# Antibody Fv substitutions against zebrafish TBCCD1

The target is TBCC domain-containing protein 1 (tbccd1) from Danio rerio.

Target sequence: PPGSRLVLMSQVCKQTLAKDSEKLNDVNIKLHRCSEAFIYLLSPLWSVTLDKCRNSTLVLGPVRTSVHIQSCENVRVVCVAGRLTIGGSFNCTIHSLTPTRPLLLPGNASLTLGPFHTQYPTLEDHMASAGLAVVPNLWNQPLLFGV

Starting Fv, numbered sequentially along each chain: VH: QVQLVQSGAEVKKPGASVKVSCKASGYTFSHYVINWMRQAPGQGLEWMGSISPIFDTENYADKFQGRVTFTLDTSISTAYMELSRLRSDDTAVYYCARDYGLKFEFDYWGQGTLVTVSS VL: DVVMTQSPLSLPVTLGQPASISCRSSQSLVATDGKTYLHWYLQKPGQSPQLLIYKVSNRDSGVPDRFSGSGSGTDFTLKISRVEAEDVGVYYCMQGTYFPYTFGQGTKLEIK

Backbone model:
Amino acid sequence: PPGSRLVLMSQVCKQTLAKDSEKLNDVNIKLHRCSEAFIYLLSPLWSVTLDKCRNSTLVLGPVRTSVHIQSCENVRVVCVAGRLTIGGSFNCTIHSLTPTRPLLLPGNASLTLGPFHTQYPTLEDHMASAGLAVVPNLWNQPLLFGV
Amino acid sequence: QVQLVQSGAEVKKPGASVKVSCKASGYTFSHYVINWMRQAPGQGLEWMGSISPIFDTENYADKFQGRVTFTLDTSISTAYMELSRLRSDDTAVYYCARDYGLKFEFDYWGQGTLVTVSS
Amino acid sequence: DVVMTQSPLSLPVTLGQPASISCRSSQSLVATDGKTYLHWYLQKPGQSPQLLIYKVSNRDSGVPDRFSGSGSGTDFTLKISRVEAEDVGVYYCMQGTYFPYTFGQGTKLEIK
Repeated sequence: PPGSRLVLMSQVCKQTLAKDSEKLNDVNIKLHRCSEAFIYLLSPLWSVTLDKCRNSTLVLGPVRTSVHIQSCENVRVVCVAGRLTIGGSFNCTIHSLTPTRPLLLPGNASLTLGPFHTQYPTLEDHMASAGLAVVPNLWNQPLLFGV
Repeated sequence: QVQLVQSGAEVKKPGASVKVSCKASGYTFSHYVINWMRQAPGQGLEWMGSISPIFDTENYADKFQGRVTFTLDTSISTAYMELSRLRSDDTAVYYCARDYGLKFEFDYWGQGTLVTVSS
Repeated sequence: DVVMTQSPLSLPVTLGQPASISCRSSQSLVATDGKTYLHWYLQKPGQSPQLLIYKVSNRDSGVPDRFSGSGSGTDFTLKISRVEAEDVGVYYCMQGTYFPYTFGQGTKLEIK
């Protein structure tokens, strides 16, 4: 069933991790303590959490619910997501397409937000599968929460 | 038919820069990563790094960080490698290669570009 | 950096006989996804390298079935069941698991 599985990817270091398998369809992903990595998860996903990752680049297929970026440093994220939340993160760059206002929690510094403009062959099919095929992009309208 | 065609040989003096082009045809340029390698005369291959047209990301080998820059012109399906502050030990044939399946399996290579650095 | 060590570095072979090239890595090449990104390339005289085997044992399109790859972890082998004149050149193993990607020193195959 959609959203019922969690896949933990911990301590992916100094490597490329690329997955485009239908086995990741509608899976919750947690990326934990990854460093110096390029991570490509090119499937329609249910949710994604990045926790304590550093010096890494992530390119995600469309995420139906939410992308959470917490306690990350020097990370670049490219995503299409229903919701985007960022907290406790330093020197990170997020290029997104999201129909909700990005939520910025306490503890961030030196964040850069930009629009999504990435392509791959099955992207549009994946966006439709995630319910994000025709949505407005609010990447530039963040909402600050706390303080 | 997948093809990568590189610019011609160059002769440079120490301290100069060189820019090598790699024009791709026969596939959708934006869907594949371009890698750069070099091979000094009579020696083996050395990976310099990669650039992804899809994701607008560059990954430089630490040895070249600060001296090499990869760029793209997607309108003409061309990748560029610029190496600065050239030294005599930068004399090599420089190759571009396409990533097979995003796993850095270099399935198609350019013909190579000889760069000679001499005083 | 992951060091890739090939042996032998020079491989004279009688036409029609088998050949075997060893490649060892300084650490396991099994990536987080469970796959092993060990590849073999052939550089024929005067040419750019060409892919022969990817991910240990998979032949690239158009590569004759006399070429085979095997191995796991840190130890890998390329075999040619019957060497032909067109097989002359330098064979490189390469690991694509960890940055920076690295090549073995090369094995020069010659017909004696």

All structures and binding outcomes here come from computation, not from experiment.

## 1. VH 59, VL 33 and VL 99

Changing VH asparagine 59 to isoleucine, VL aspartate 33 to methionine and VL phenylalanine 99 to aspartate sends computed binding sharply down. In the starting template, these residues touch target Lys14, Gln15, Leu17 and Phe38, but the new design has no reliable pose. Putting a charge where VL Phe99 meets target Phe38 may be costly, though no substitution is isolated.

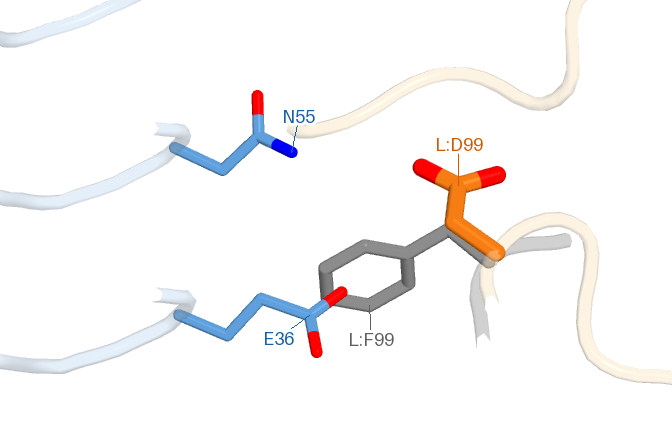
VL phenylalanine 99 (gray) to aspartate (orange), with target Glu36 and Asn55 (blue) and the old binder overlaid on the new pose. Throughout, dashed lines are the polar contacts of just the one model drawn; the discussion ignores those that don't recur across predictions.

## 2. VH 31 and VL 98

With VH histidine 31 to leucine and VL tyrosine 98 to glutamate, predicted affinity falls steeply. VH His31 rests on target Pro121 in the template, and VL Tyr98 on target Lys14 and Gln15. Losing these rings may remove useful packing, but the new complex is too uncertain to tell.

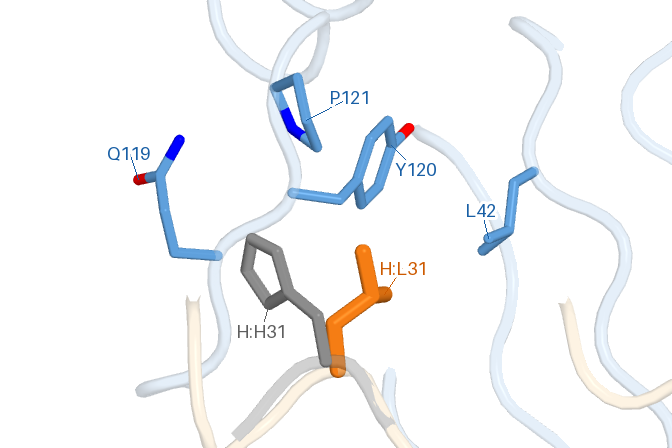
VH histidine 31 to leucine, with target Leu42, Tyr120 and Pro121 and the old binder overlaid on the new pose.

## 3. VH 55 and VL 32

The design with VH phenylalanine 55 to isoleucine and VL threonine 32 to glutamine is expected to be a much weaker binder. VH Phe55 covers a largely hydrophobic patch of target Tyr40, Leu42, Val59 and Thr118, while VL Thr32 hydrogen-bonds to target Gln15. The replacements cannot be placed reliably, and either could be responsible.

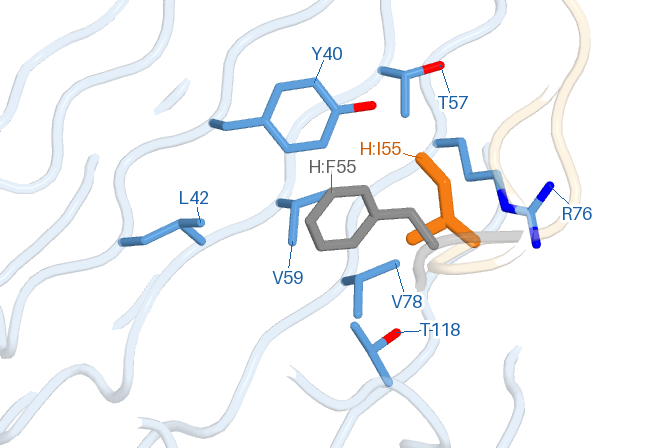
VH phenylalanine 55 to isoleucine, with target Tyr40, Leu42, Val59 and Thr118.

## 4. VH 31, VH 50, VH 59 and VL 99

This design combines VH histidine 31 to arginine, VH serine 50 to tryptophan, VH asparagine 59 to lysine and VL phenylalanine 99 to tyrosine. The modelled interface improves, and it becomes the template.

VH Ser50 has no steady partner, whereas Trp50 reaches target Phe38, which VH Lys59 touches as Asn59 does. VL Tyr99 keeps the phenylalanine's packing and backbone bond to target Lys14, and adds a hydrogen bond to target Thr16. VH Arg31 only grazes target Pro121, and VH Phe55 loses target Thr118. The added ring and hydroxyl plausibly help, but the gain belongs to the set.

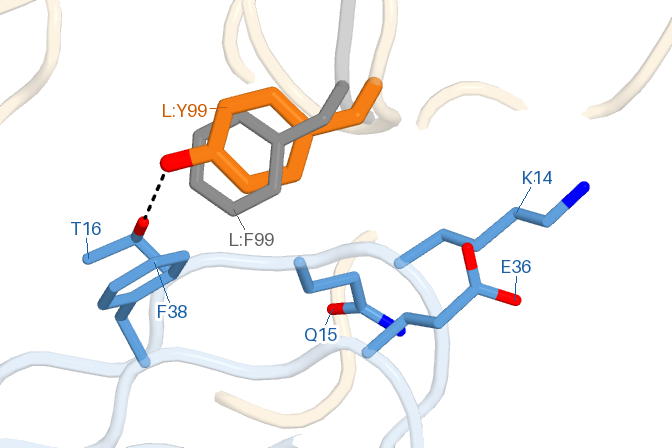
VL phenylalanine 99 to tyrosine, with target Lys14, Gln15, Thr16 and Phe38.

## 5. VL 32

VL threonine 32 to glycine leaves computed binding about level, so the template stays. The backbone hydrogen bond to target Gln15 survives, while the side-chain bond and the contact with target Val12 disappear. Gains elsewhere may compensate: VH Phe55 reaches target Thr118 and Tyr120, and VH Tyr100 hydrogen-bonds to target Asp20.

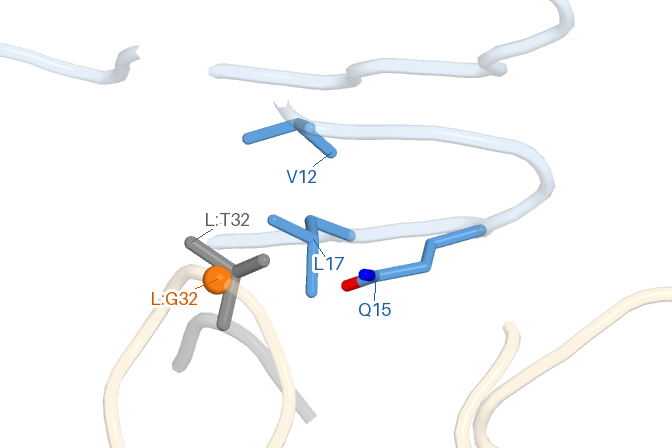
VL threonine 32 to glycine, with target Val12, Gln15 and Leu17.

## 6. VL 32

On changing VL threonine 32 to leucine, predicted affinity falls sharply. Leucine cannot make threonine's side-chain hydrogen bond to target Gln15, but neither can the tolerated glycine. Its shape may fit poorly, although there is no dependable pose to show this.

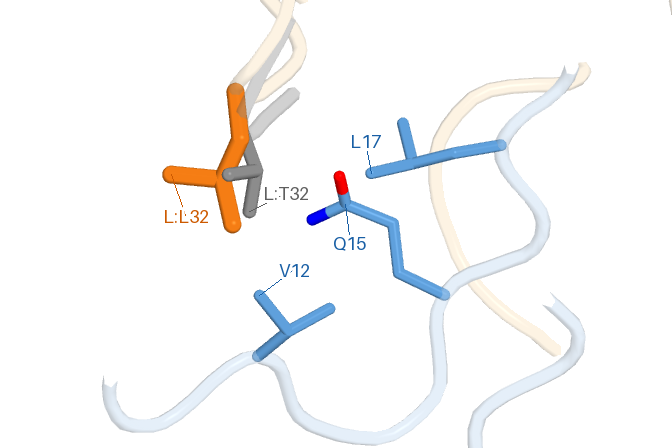
VL threonine 32 to leucine, with target Val12, Gln15 and Leu17.

## 7. VH 104

VH phenylalanine 104 to threonine makes little difference to predicted affinity and is not kept. The ring lies against target Thr16, whereas threonine has no steady contact. VL Tyr99 now packs against that target residue, perhaps covering the loss.

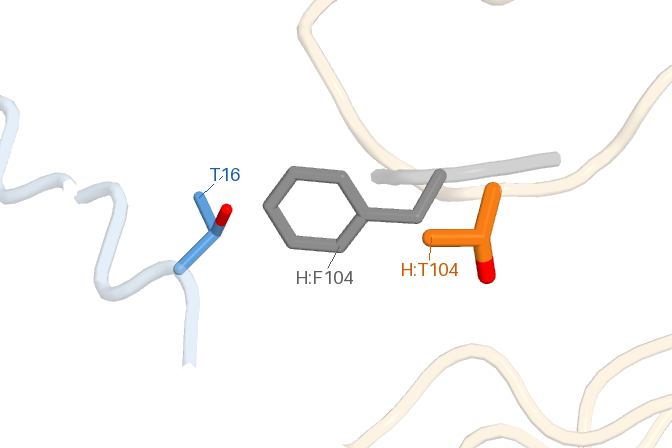
VH phenylalanine 104 to threonine, with target Thr16.

## 8. VH 31, VH 50, VH 59 and VL 99

The substitutions are VH arginine 31 to aspartate, VH tryptophan 50 to serine, VH lysine 59 to asparagine and VL tyrosine 99 to phenylalanine. The modelled interface deteriorates badly, leaving no trustworthy pose. Three of these restore starting residues, removing the tryptophan beside target Phe38 and the hydroxyl near target Thr16. This agrees with design 4, but the effect of VH Asp31 cannot be separated.

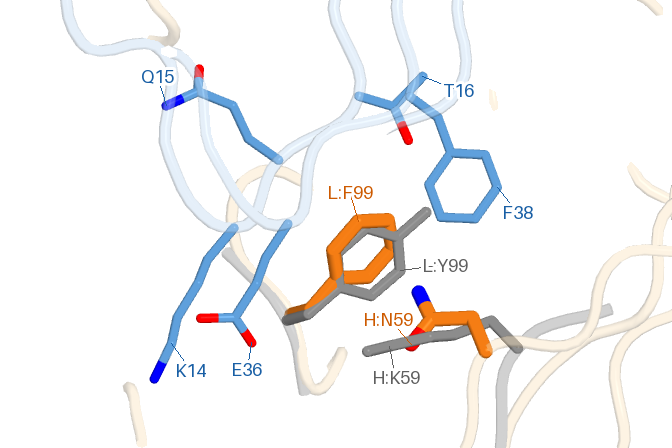
VL tyrosine 99 to phenylalanine and VH lysine 59 to asparagine, with target Lys14, Gln15, Thr16 and Phe38.

## 9. VL 32

With VL threonine 32 to serine, computed binding goes up, and the substitution joins the template. Serine retains both the backbone and side-chain hydrogen bonds to target Gln15, as well as the contact with target Val12. It lacks only a methyl group, and the unchanged contacts do not explain the gain.

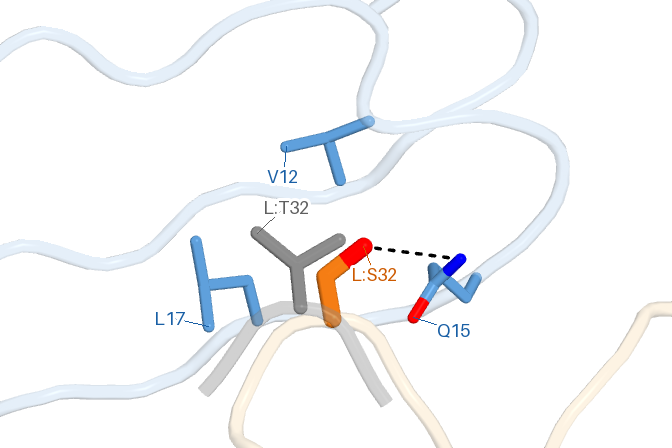
VL threonine 32 to serine, with target Val12, Gln15 and Leu17.

## 10. VH 102 and VL 31

Pairing VH leucine 102 to histidine with VL alanine 31 to asparagine holds predicted affinity roughly steady, and neither is kept. VH residue 102 trades target Tyr40 for Ala18. Where VL Ala31 merely brushes target Gln15, asparagine hydrogen-bonds to it and to the target Thr16 backbone. Those bonds may be offset as VL Tyr98 leaves target Lys14 and VH Asp62 nears the similarly charged target Glu36.

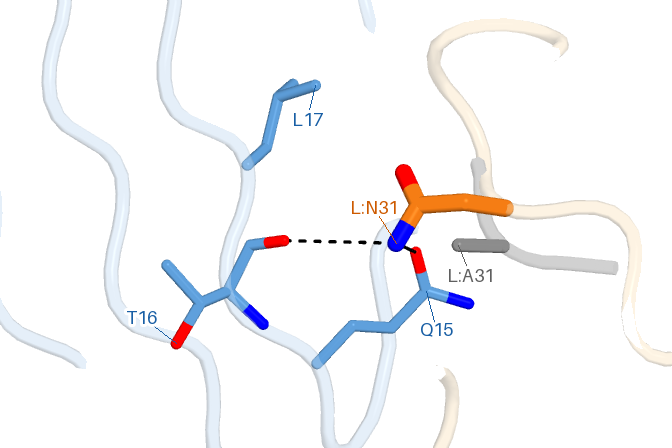
VL alanine 31 to asparagine, with target Gln15, Thr16 and Leu17.

## 11. VH 102 and VL 32

VH leucine 102 to methionine plus VL serine 32 to tryptophan is expected to give a slightly weaker binder. Methionine contacts target Thr16 and Ala18 instead of Tyr40. Tryptophan spreads across target Met9, Val12 and Leu17 and bonds to the target Ser10 backbone, but loses the side-chain bond to target Gln15. Salt bridges also form from VH Asp56 to target Arg76 and from VL Asp33 to target Lys19. The additions apparently do not outweigh the losses.

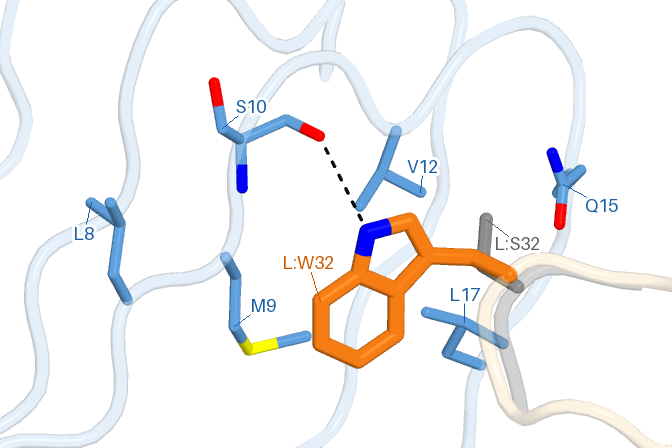
VL serine 32 to tryptophan, with target Met9, Ser10, Val12, Gln15 and Leu17.

## 12. VH 102 and VH 104

After VH leucine 102 to phenylalanine and VH phenylalanine 104 to tryptophan, predicted affinity rises, and both enter the template. Unlike histidine or methionine, VH Phe102 keeps target Tyr40 while reaching target Thr16 and Ala18. VH Trp104 preserves the contact with target Thr16. A ring bridging these target strands is a plausible cause, though neither substitution is tested alone.

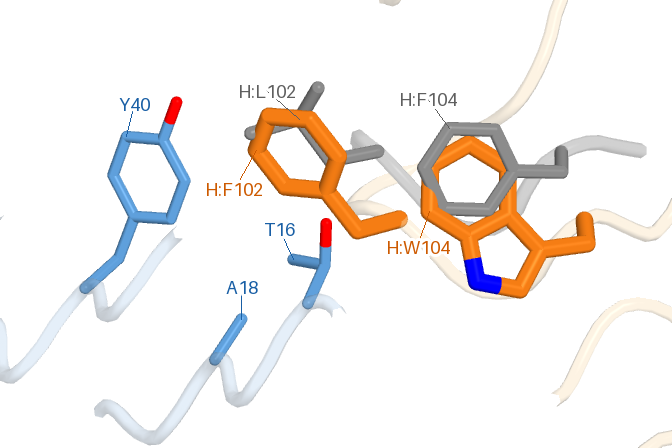
VH leucine 102 to phenylalanine and phenylalanine 104 to tryptophan, with target Thr16, Ala18 and Tyr40.

## 13. VH 59

VH lysine 59 to tyrosine takes computed binding far down. Both side chains lie against target Phe38, so the local contact does not explain the drop. Elsewhere, VL Tyr98 loses target Gln15, and target Lys19 forms a salt bridge with VL Asp33 but also nears the positive VL Lys35.

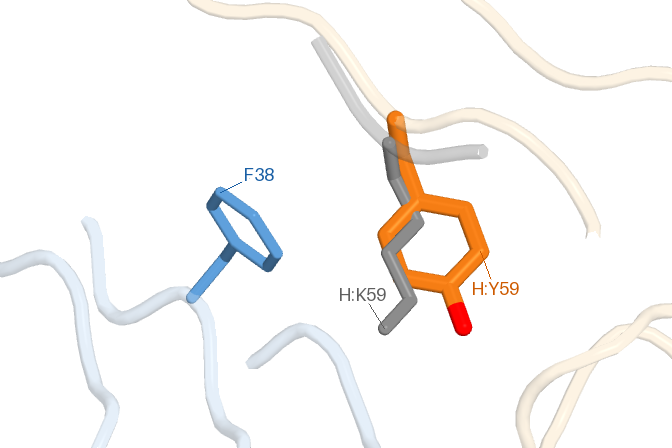
VH lysine 59 to tyrosine, with target Phe38.

## 14. VL 31

With VL alanine 31 to histidine, the modelled interface improves slightly, and this design becomes the template. Alanine hardly reaches target Gln15, whereas histidine packs against target Gln15 and Leu17 and hydrogen-bonds to the target Thr16 backbone. The VL Thr97 backbone also gains a bond to target Gln15. The benefit may be limited because VL Ser32 loses target Val12 and VL Tyr98 loses target Gln15.

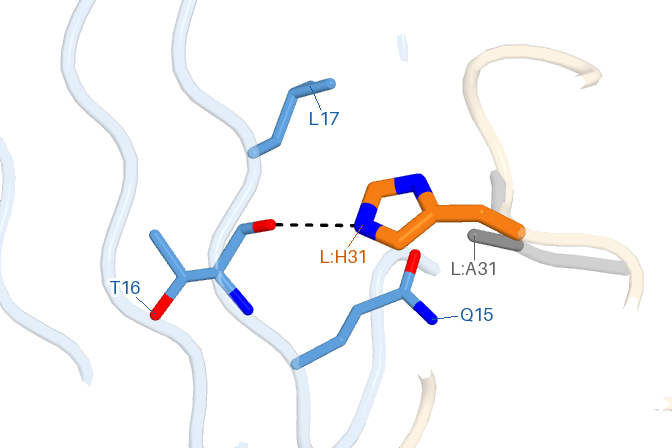
VL alanine 31 to histidine, with target Gln15, Thr16 and Leu17.

## 15. VH 55 and VH 58

Combining VH phenylalanine 55 to valine with VH glutamate 58 to asparagine makes predicted affinity fall. Valine retains target Tyr40, Val59 and Thr118 but misses Leu42 and Tyr120. Either residue at VH 58 only skims target Phe38, so reduced hydrophobic coverage is the likelier, though unproven, cause.

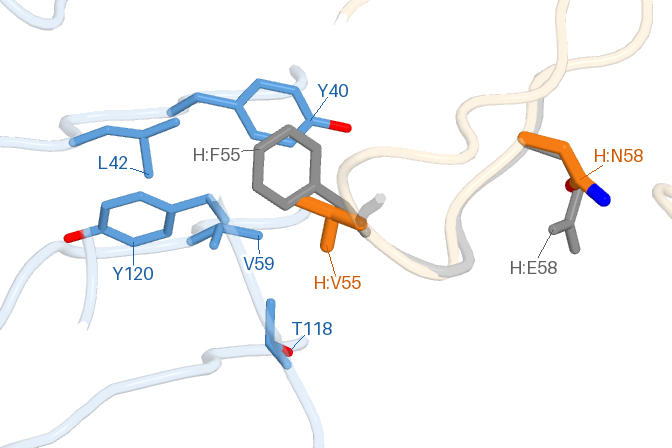
VH phenylalanine 55 to valine and glutamate 58 to asparagine, with target Tyr40, Leu42, Val59, Thr118 and Tyr120.

## What the predictions favor

Design 14 is the best of the series and is expected to bind far more strongly than the start.

Its sequence: VH: QVQLVQSGAEVKKPGASVKVSCKASGYTFSRYVINWMRQAPGQGLEWMGWISPIFDTEKYADKFQGRVTFTLDTSISTAYMELSRLRSDDTAVYYCARDYGFKWEFDYWGQGTLVTVSS VL: DVVMTQSPLSLPVTLGQPASISCRSSQSLVHSDGKTYLHWYLQKPGQSPQLLIYKVSNRDSGVPDRFSGSGSGTDFTLKISRVEAEDVGVYYCMQGTYYPYTFGQGTKLEIK

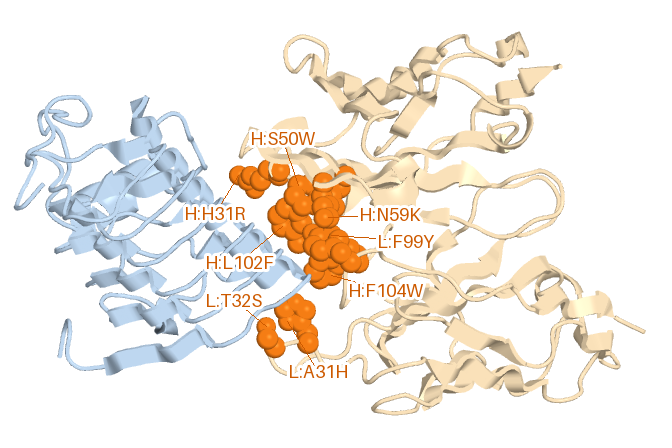
The final complex, with the target pale blue, the binder pale orange and side chains that differ from the start as orange spheres.

The predictions favor aromatic side chains over the target's strands and neighboring loops: VH Phe55 on the patch around target Tyr40 and Leu42, VH Trp50 on target Phe38, and VH Phe102 spanning target Thr16, Ala18 and Tyr40. VH 104 appears more permissive. Along target Lys14 to Leu17, they favor side chains that can hydrogen-bond, namely VL Tyr99, VL His31 and the small VL Ser32.

They argue against tyrosine in place of VH Lys59 and against leucine at VL 32. Smaller aliphatic residues at VH 55 and acidic ones at VL 98 or 99 also look unfavorable, although these appear only alongside other substitutions.